# Mutating a nanobody against a RelE/ParE family toxin

The starting design was a 122-residue nanobody, resting through its CDR loops on the helices and a strand of a type II toxin-antitoxin system RelE/ParE family toxin from Pseudomonadota. Every structure and binding effect described here was predicted by computation, not measured.

Target: MKDLDRLYEFGVEQFGLKQADRYFDGLIARFEIIARNPWLAPAVEHLLSGLRRSVYFSHSIYYLSDASGIQIIRILGREDVTQALR

Starting nanobody: QVQLQESGGGLVQAGGSLRLSCAASGTTLRFYYVGWYRQAPGKEREFVATILPTGITNYADSVKGRFTISRDNAKNTVYLQMNSLKPEDTAVYYCAVGDVSNLRLVLKFDYWGQGTQVTVSS

In silico complex, binder last:
């Protein structure tokens, strides 16, 4: 949740409300896609057991999955991934 | 802490209309899916409608065409417009919210309001 709030606030500040809403509506739609087909995104087991990474434009969605759905762990930009995962 | 406040319930004649409101505090609803549920005396709570942050809606068959769920992110509020009300719509109506970052294939709701009574007289 905090990653969503942080990234949304930045997006609104940089690109305005309309473009930020369009981007984040698409991001949330990706959550639905990976919830239904969690294996479509590659595993990143070296970072955390069972973790998968789905790329959405300039952001990576890191998540865990089970038979009933998904849990988003982090949403990071390319620069954020380098820092957060070191 | 997320808190939900329902309002807009009351007594109405069959065929009438009501608009329920669910105002949230303690968080923004921008990344929450919202549901309306209802429970009549002696019955289990039943699904009425959901709306996703994207605006996608889903309705129970029993209310399709009569009820409309909508959201106003600026007011941090979700609405349920109920038209053509019937006596069988009589129930306590609850709003509920769930975080899109924990997305279940069967939607799960983390926070529930106290409920508002809707009574439809024949």
């Amino acid at each position: 949740m905090k990653d969503l709030d942080r990234l949304y606030e930045f997006g609104v500040e940089q690109f305005g409300l309309k473009q930020a809403d369009r981007y984040f509506d698409g991001l949330i739609a990706r959550f639905e896609i990976i919830a239904r087909n969690p294996w479509l995104a590659p595993a990143v087991e070296h970072l955390l057991s069972g973790l998968r990474r789905s790329v959405y434009f300039s952001h990576s969605i890191y998540y865990l999955s089970d038979a009933s759905g998904i849990q988003i762990i982090r949403i990071l930009g390319r620069e954020d991934v380098t820092q957060a995962l070191r | 802490q997320v808190q939900l406040q329902e309002s807009g319930g009351g007594l109405v004649q069959a065929g009438g209309s009501l608009r329920l409101s669910c105002a949230a505090s303690g968080t923004t609803l921008r990344f929450y899916y919202v549901g309306w549920y209802r429970q009549a005396p002696g019955k289990e709570r039943e699904f009425v409608a959901t709306i996703l942050p994207t605006g996608i809606t889903n309705y129970a068959d029993s209310v399709k065409g009569r009820f409309t769920i909508s959201r106003d992110n600026a007011k941090n509020t979700v609405y349920l417009q109920m038209n053509s009300l019937k006596p069988e719509d009589t129930a306590v109506y609850y709003c509920a919210v769930g975080d899109v970052s924990n997305l279940r294939l069967v939607l799960k709701f983390d926070y529930w309001g106290q409920g508002t009574q809707v009574t439809v007289s024949s």

Residues are numbered sequentially along each chain. The binder's CDR1 and CDR2 lay against a helical face that included the target's Tyr8, Phe24 and Ile28, with salt bridges to its Asp21 and Asp25. CDR3 ran along the target's Ser68 to Ile72, forming backbone hydrogen bonds.

Each mutant was made from, and compared with, the best design so far, called the parent. Mutated residues are always the binder's, and the residues they contact are the target's.

## 1. Proline in place of Leu105

Leu105, in CDR3, packed against Ala35, Arg36 and Ser68 and shared a backbone hydrogen bond with Ser68. Predicted binding after this mutation was far weaker, and the parent stayed. No reliable pose emerged. Proline lacks an amide hydrogen and restricts the backbone, which may have disrupted the pairing.

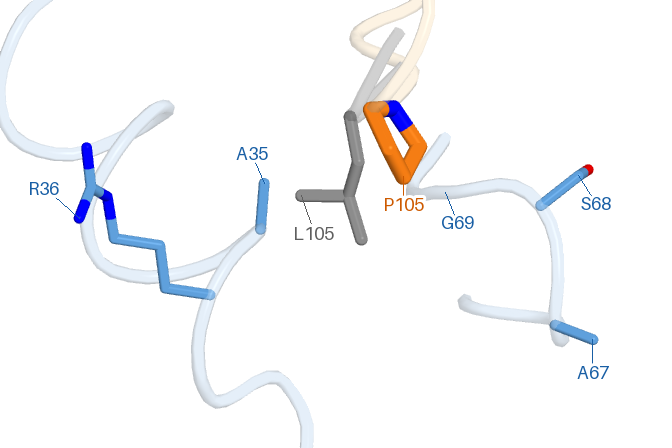
Proline in place of Leu105, with the old side chain gray, the new one orange and target residues, including Ala35, Arg36 and Ser68, blue. Only one of the repeated predictions is pictured each time, with dashes for its possible hydrogen bonds; the discussion ignores those that don't recur across predictions.

## 2. Threonine in place of Asp99

Asp99, in CDR3, rested against Met1. With this mutation applied, contact with the target was expected to strengthen, and the mutant became the parent. Thr99 only grazed Met1, so added packing does not explain the gain. A neutral residue may have suited this edge better than a charged one.

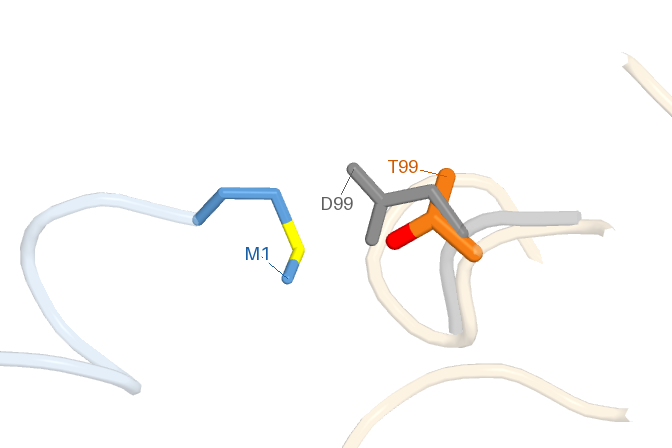
Threonine in place of Asp99, beside the target's Met1.

## 3. Asparagine in place of Phe31, aspartate in place of Pro53

The binder's Phe31, in CDR1, nestled among Leu4, Tyr8, Phe24 and Ile28, and Pro53, in CDR2, also touched Ile28. Following these mutations, the modelled complex showed greatly impaired binding and was set aside. Its pose was uncertain. Both mutations brought polar groups to a hydrophobic patch, and either could have been responsible.

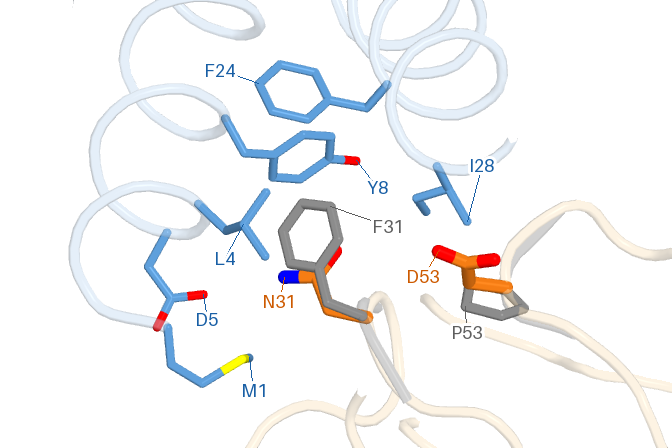
Asn31 and Asp53 laid onto the parent's pose, near the target's Leu4, Tyr8, Phe24 and Ile28.

## 4. Tyrosine in place of Leu103

Leu103, in CDR3, packed against the target's Phe31, Glu32 and Ala35, and its backbone bonded to that of Ile70. The mutation was predicted to be unfavorable, so leucine remained. Tyr103 kept the other contacts but lost the target's Phe31, suggesting that the ring seated less well in this parent.

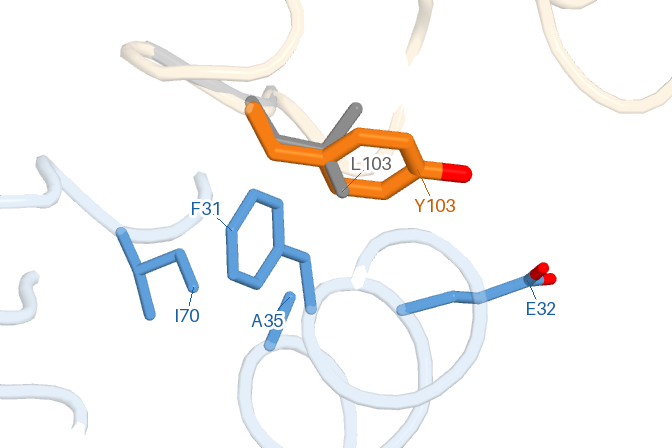
Tyrosine in place of Leu103, with the target's Phe31, Glu32, Ala35 and Ile70.

## 5. Isoleucine in place of Val100, glycine in place of Arg104

In CDR3, Val100 touched the target's Ile28 and Phe31. Arg104 formed a salt bridge with Asp66, hydrogen-bonded to Ser68 and the Ile70 backbone, and lay along Ser68 to Ile70. Computed binding afterward was much weaker, and neither mutation was kept. The mutant could not be placed reliably. Glycine gives up all of arginine's side-chain interactions, a plausible cause, though isoleucine may have contributed.

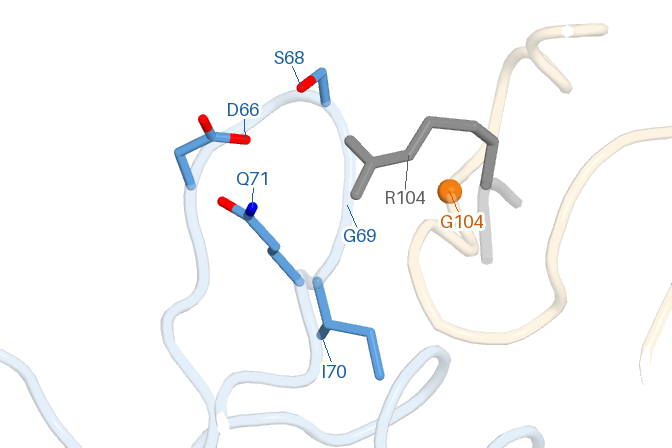
Glycine in place of Arg104, near the target's Asp66, Ser68 and Ile70.

## 6. Threonine in place of Leu103, asparagine in place of Arg104

Leu103 lay on the helix bearing Ala35, while Arg104 reached Asp66. With both mutations applied, contact was expected to weaken sharply, and the parent stood. No dependable arrangement was found. Threonine offers less hydrophobic surface and asparagine cannot form a salt bridge, but their effects were not separated.

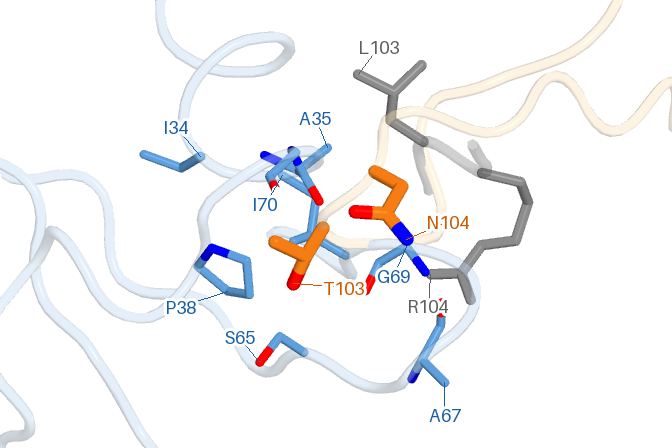
Thr103 and Asn104 laid onto the parent's pose, near the target's Ala35, Gly69 and Ile70.

## 7. Leucine in place of Ser101

Ser101, in CDR3, touched Ile72 and made hydrogen bonds through backbone atoms with Gln71 and Ile72. Following the mutation, the complex showed severely impaired predicted binding, so serine stayed. Leu101 kept those interactions and added Met1 and Leu4, while the binder's Arg30 gained contact with Asp21. These contacts do not explain the loss, though extra bulk may have strained the fit.

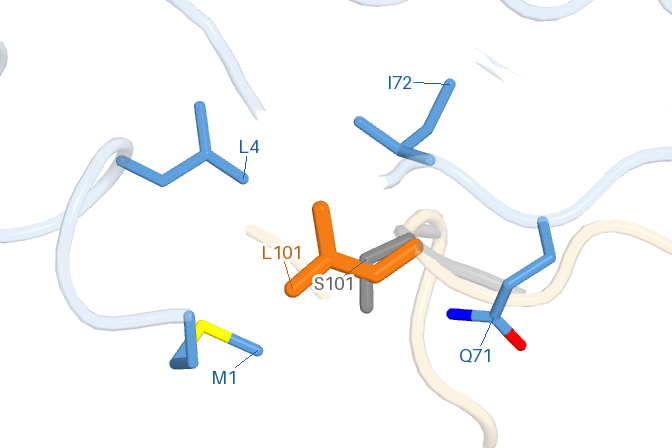
Leucine in place of Ser101, among the target's Met1, Leu4, Gln71 and Ile72.

## 8. Histidine in place of Arg30, arginine in place of Thr54

Arg30, in CDR1, leaned on Tyr8 and formed salt bridges with Asp21 and Asp25. Thr54, in CDR2, touched Asp25 and Ile28. The pair was computed to be highly unfavorable and was dropped. Its pose was unresolved. Histidine, shorter and mostly neutral, may have missed the aspartates, or Arg54 may have crowded the helix.

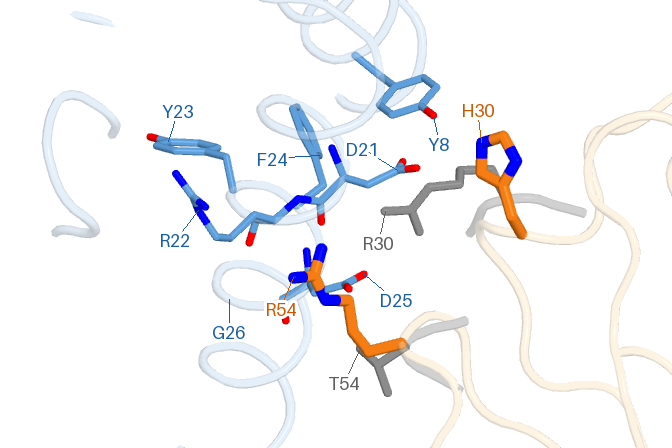
His30 and Arg54 laid onto the parent's pose, near the target's Tyr8, Asp21 and Asp25.

## 9. Serine in place of Thr99

Thr99 only brushed Met1. Predicted binding after the mutation was about the same, and the parent was retained. Ser99 brushed Met1 too, and the binder's Arg30 gained a hydrogen bond to the Asp21 backbone. Threonine's methyl group apparently mattered little.

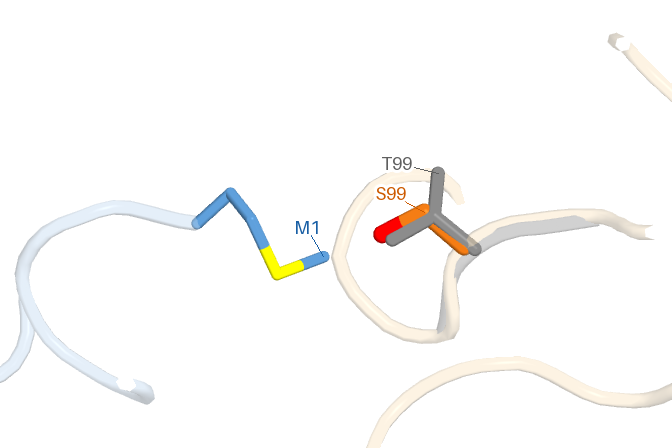
Serine in place of Thr99, beside the target's Met1.

## 10. Tyrosine in place of Arg104

Arg104 linked Asp66, Ser68 and the Ile70 backbone. With tyrosine there, contact was expected to weaken greatly, so arginine remained. The mutant had no trustworthy pose. Tyrosine is large but uncharged, suggesting that this site needed arginine's charge and hydrogen-bond donors more than its bulk.

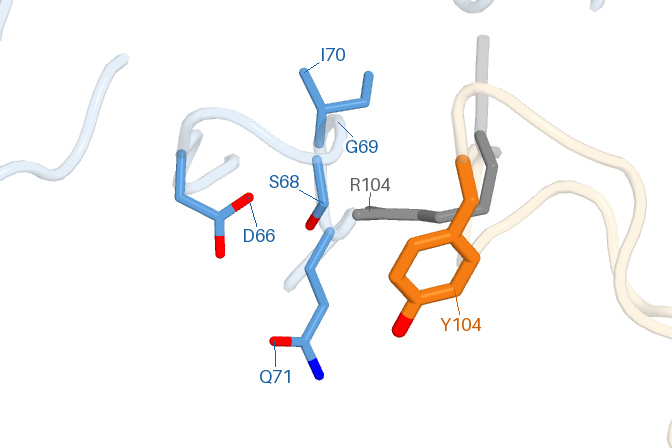
Tyrosine in place of Arg104, near the target's Asp66, Ser68 and Ile70.

## 11. Glycine in place of Arg104, proline in place of Leu105

These neighbors together gripped the target from Asp66 to Ile70, with Leu105 also reaching Ala35 and Arg36. Following both mutations, the modelled complex showed badly impaired binding and was discarded. Its arrangement was uncertain. Proline alone had been similarly damaging, so glycine's share could not be judged.

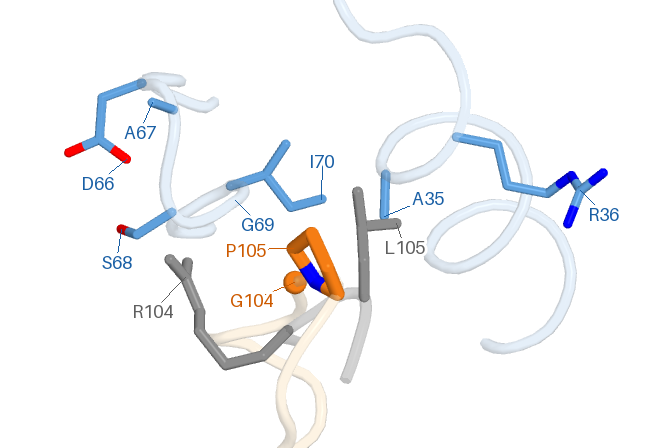
Gly104 and Pro105, near the target's Ala35, Arg36, Asp66 and Ser68.

## 12. Methionine in place of Leu105

Leu105 spanned Ala35, Arg36 and Ser68. This mutation was predicted to be unfavorable and was not kept. Met105 preserved the backbone bond and the contacts with Arg36 and Ser68, but lost Ala35. Its unbranched chain probably filled the space less snugly.

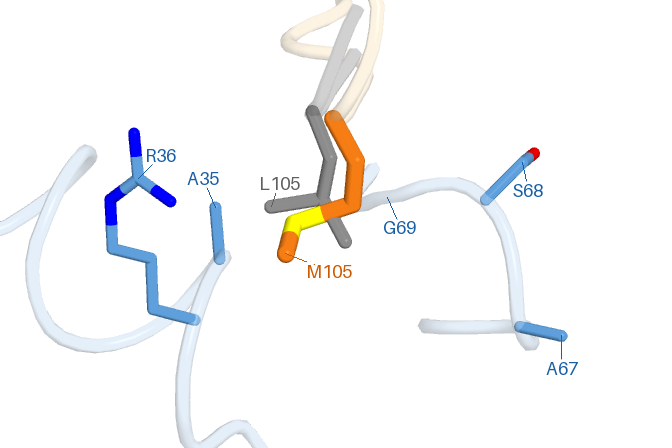
Methionine in place of Leu105, with the target's Ala35, Arg36 and Ser68.

## 13. Phenylalanine in place of Leu105

Leu105 again lay between the Ala35–Arg36 helix and the Ser68 loop. Computed binding after the mutation was far weaker, leaving the parent unchanged. Phe105 kept Ala35, Ser68 and the backbone bond and gained Ala67 and Gly69, but lost Arg36. Leucine's shape, which reached both helix residues, seemed to matter more than hydrophobic area.

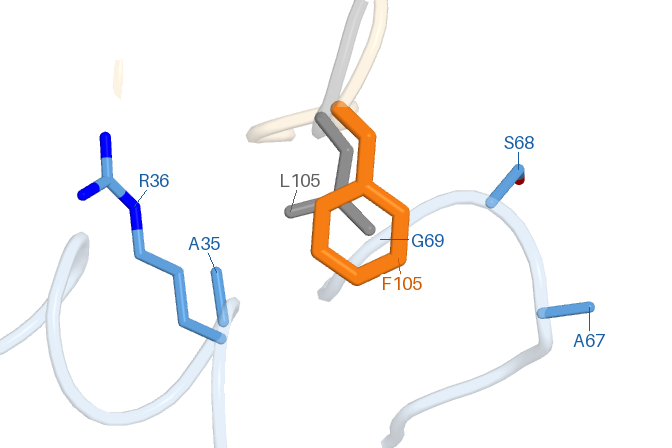
Phenylalanine in place of Leu105, with the target's Ala35, Arg36 and Ala67 to Gly69.

## 14. Valine in place of Asn102

Asn102, in CDR3, touched only Gln71. With the mutation applied, contact was expected to weaken substantially, so asparagine stayed. No credible pose was obtained. That modest contact hardly explains the result, but valine, branched close to its backbone, may have disfavored the loop's shape.

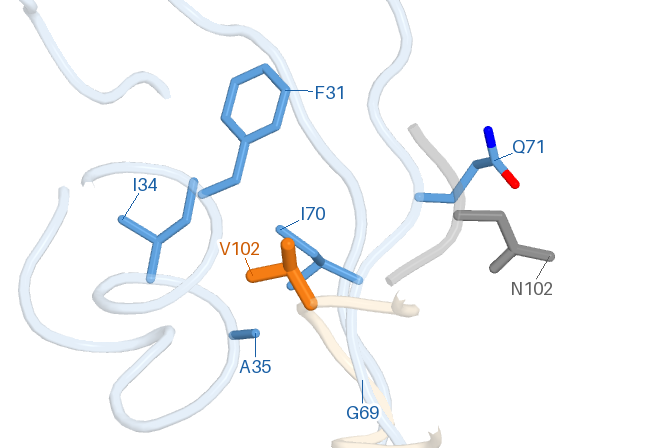
Val102 laid onto the parent's pose, near the target's Gly69, Ile70 and Gln71.

## 15. Lysine in place of Arg30, methionine in place of Leu103

Arg30 bridged Asp21 and Asp25 beside Tyr8, while Leu103 packed against the target's Phe31, Glu32 and Ala35. Following these mutations, the complex showed heavily impaired predicted binding, and the parent stood. The placement was doubtful. Lysine keeps the charge but lacks arginine's broad, forked tip, and methionine lacks leucine's branch. Either difference could have mattered.

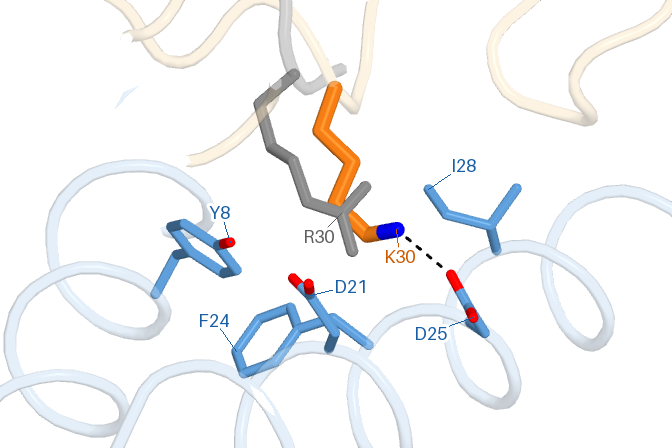
Lysine in place of Arg30, near the target's Tyr8, Asp21 and Asp25.

## 16. Asparagine in place of Thr99, tyrosine in place of Leu103

Thr99 skimmed Met1, and Leu103 covered the target's Phe31, Glu32 and Ala35. The pair was predicted to be favorable, and this mutant became the parent. Asn99 lightly touched Met1 and Leu4. Tyr103 kept all of leucine's contacts and added packing against Ile70, and the binder's Arg30 gained a hydrogen bond to the Asp21 backbone.

Tyrosine had fared worse alongside Thr99, so Asn99 may have helped the loop seat the ring. Asparagine was never tried alone and might also have helped with leucine present.

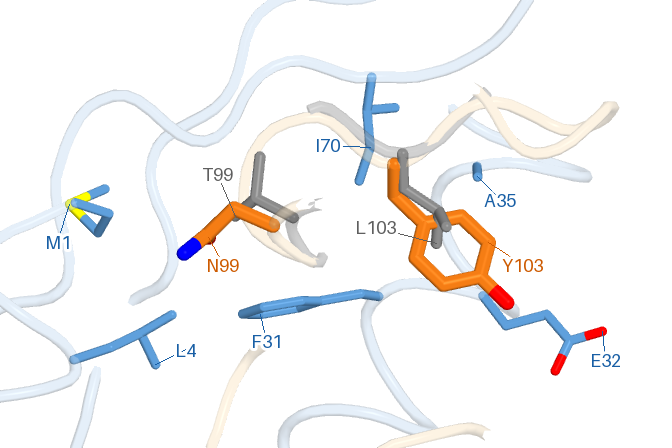
Asn99 and Tyr103, with the target's Met1, Leu4, Phe31, Glu32, Ala35 and Ile70.

## 17. Lysine in place of Ser101

In the new parent, Ser101 touched Met1 and Ile72 and kept its hydrogen bonds with Gln71 and Ile72. Predicted binding after the mutation was much weaker, so serine remained. Lys101 lost the Gln71 bond, while the binder's Asn102 lost Gln71 and its Tyr103 stopped packing against Ile70. As with leucine, a larger side chain seemed to fit poorly.

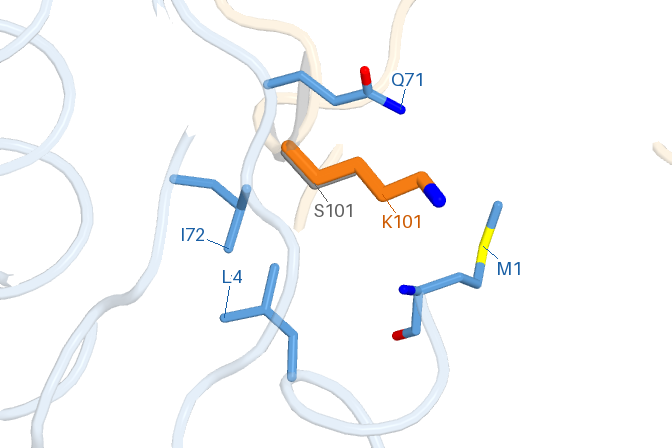
Lysine in place of Ser101, among the target's Met1, Leu4, Gln71 and Ile72.

## 18. Leucine in place of Phe31

The binder's Phe31 spanned Leu4, Tyr8, Phe24 and Ile28. With leucine there, contact was expected to weaken markedly, and the mutation was dropped. Leu31 kept Leu4 and Phe24 and reached Met1, but lost Tyr8 and Ile28. The binder's Tyr103 also stopped packing against Ile70. Covering this patch probably required the broad aromatic ring.

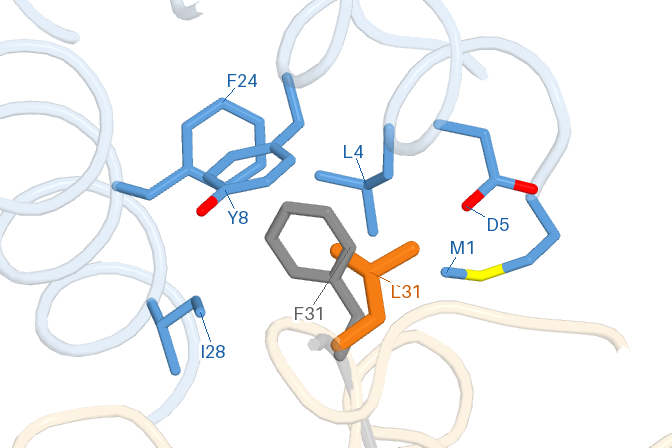
Leucine in place of Phe31, with the target's Met1, Leu4, Tyr8, Phe24 and Ile28.

## 19. Leucine in place of Phe31, tyrosine in place of Leu105

The binder's Phe31 filled the patch around Phe24, and Leu105 touched Ala35, Arg36 and Ser68. Following both mutations, the modelled complex showed greatly impaired binding, and the parent was kept. No pose could be trusted. Leu31 was already costly alone, so tyrosine's own effect remained unknown.

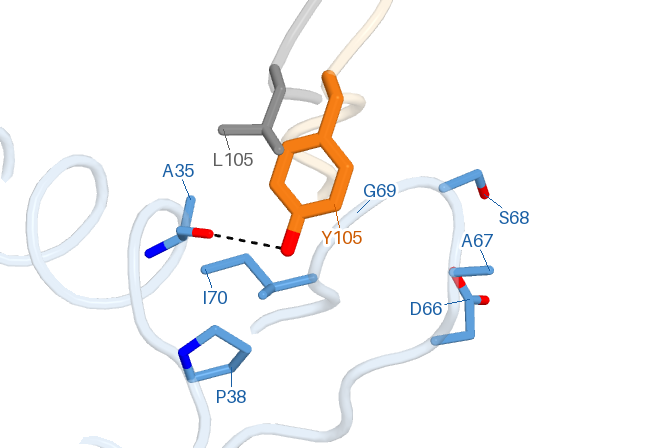
Tyrosine in place of Leu105, near the target's Ala35, Ala67 and Ser68.

## The final design

The best design was mutant 16, with asparagine in place of Asp99 and tyrosine in place of Leu103. It was predicted to bind far better than the starting nanobody, with moderate confidence in the modelled interface.

Final nanobody: QVQLQESGGGLVQAGGSLRLSCAASGTTLRFYYVGWYRQAPGKEREFVATILPTGITNYADSVKGRFTISRDNAKNTVYLQMNSLKPEDTAVYYCAVGNVSNYRLVLKFDYWGQGTQVTVSS

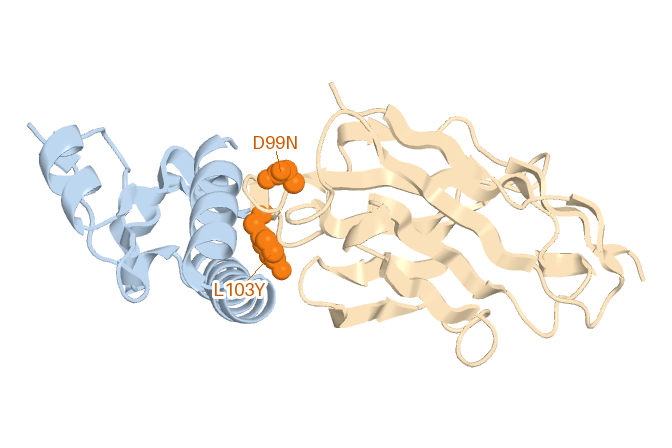
The final complex, with the target pale blue, the binder pale orange and side chains that differ from the start as orange spheres.

## What this target wants

In CDR1, the predictions favored an aromatic phenylalanine at 31 over the target's hydrophobic patch. Arg30 suited the target's Asp21 and Asp25, while the binder's Pro53, Thr54 and Val100 bordered the target's Ile28, though none of those binder positions was mutated alone.

In CDR3, they favored preserving backbone pairing with the target's Ser68, Ile70 and Ile72. That went with a small serine at 101, asparagine at 102, arginine at 104 reaching the target's Asp66, and leucine at 105. Position 99 did better with neutral, polar residues, and tyrosine at 103 was favored only in company with Asn99.

The predictions argued against bulk at 101, valine at 102, losing the charge at 104, proline, methionine or phenylalanine at 105, and a smaller side chain at 31. Extra contacts alone did not ensure better predicted binding.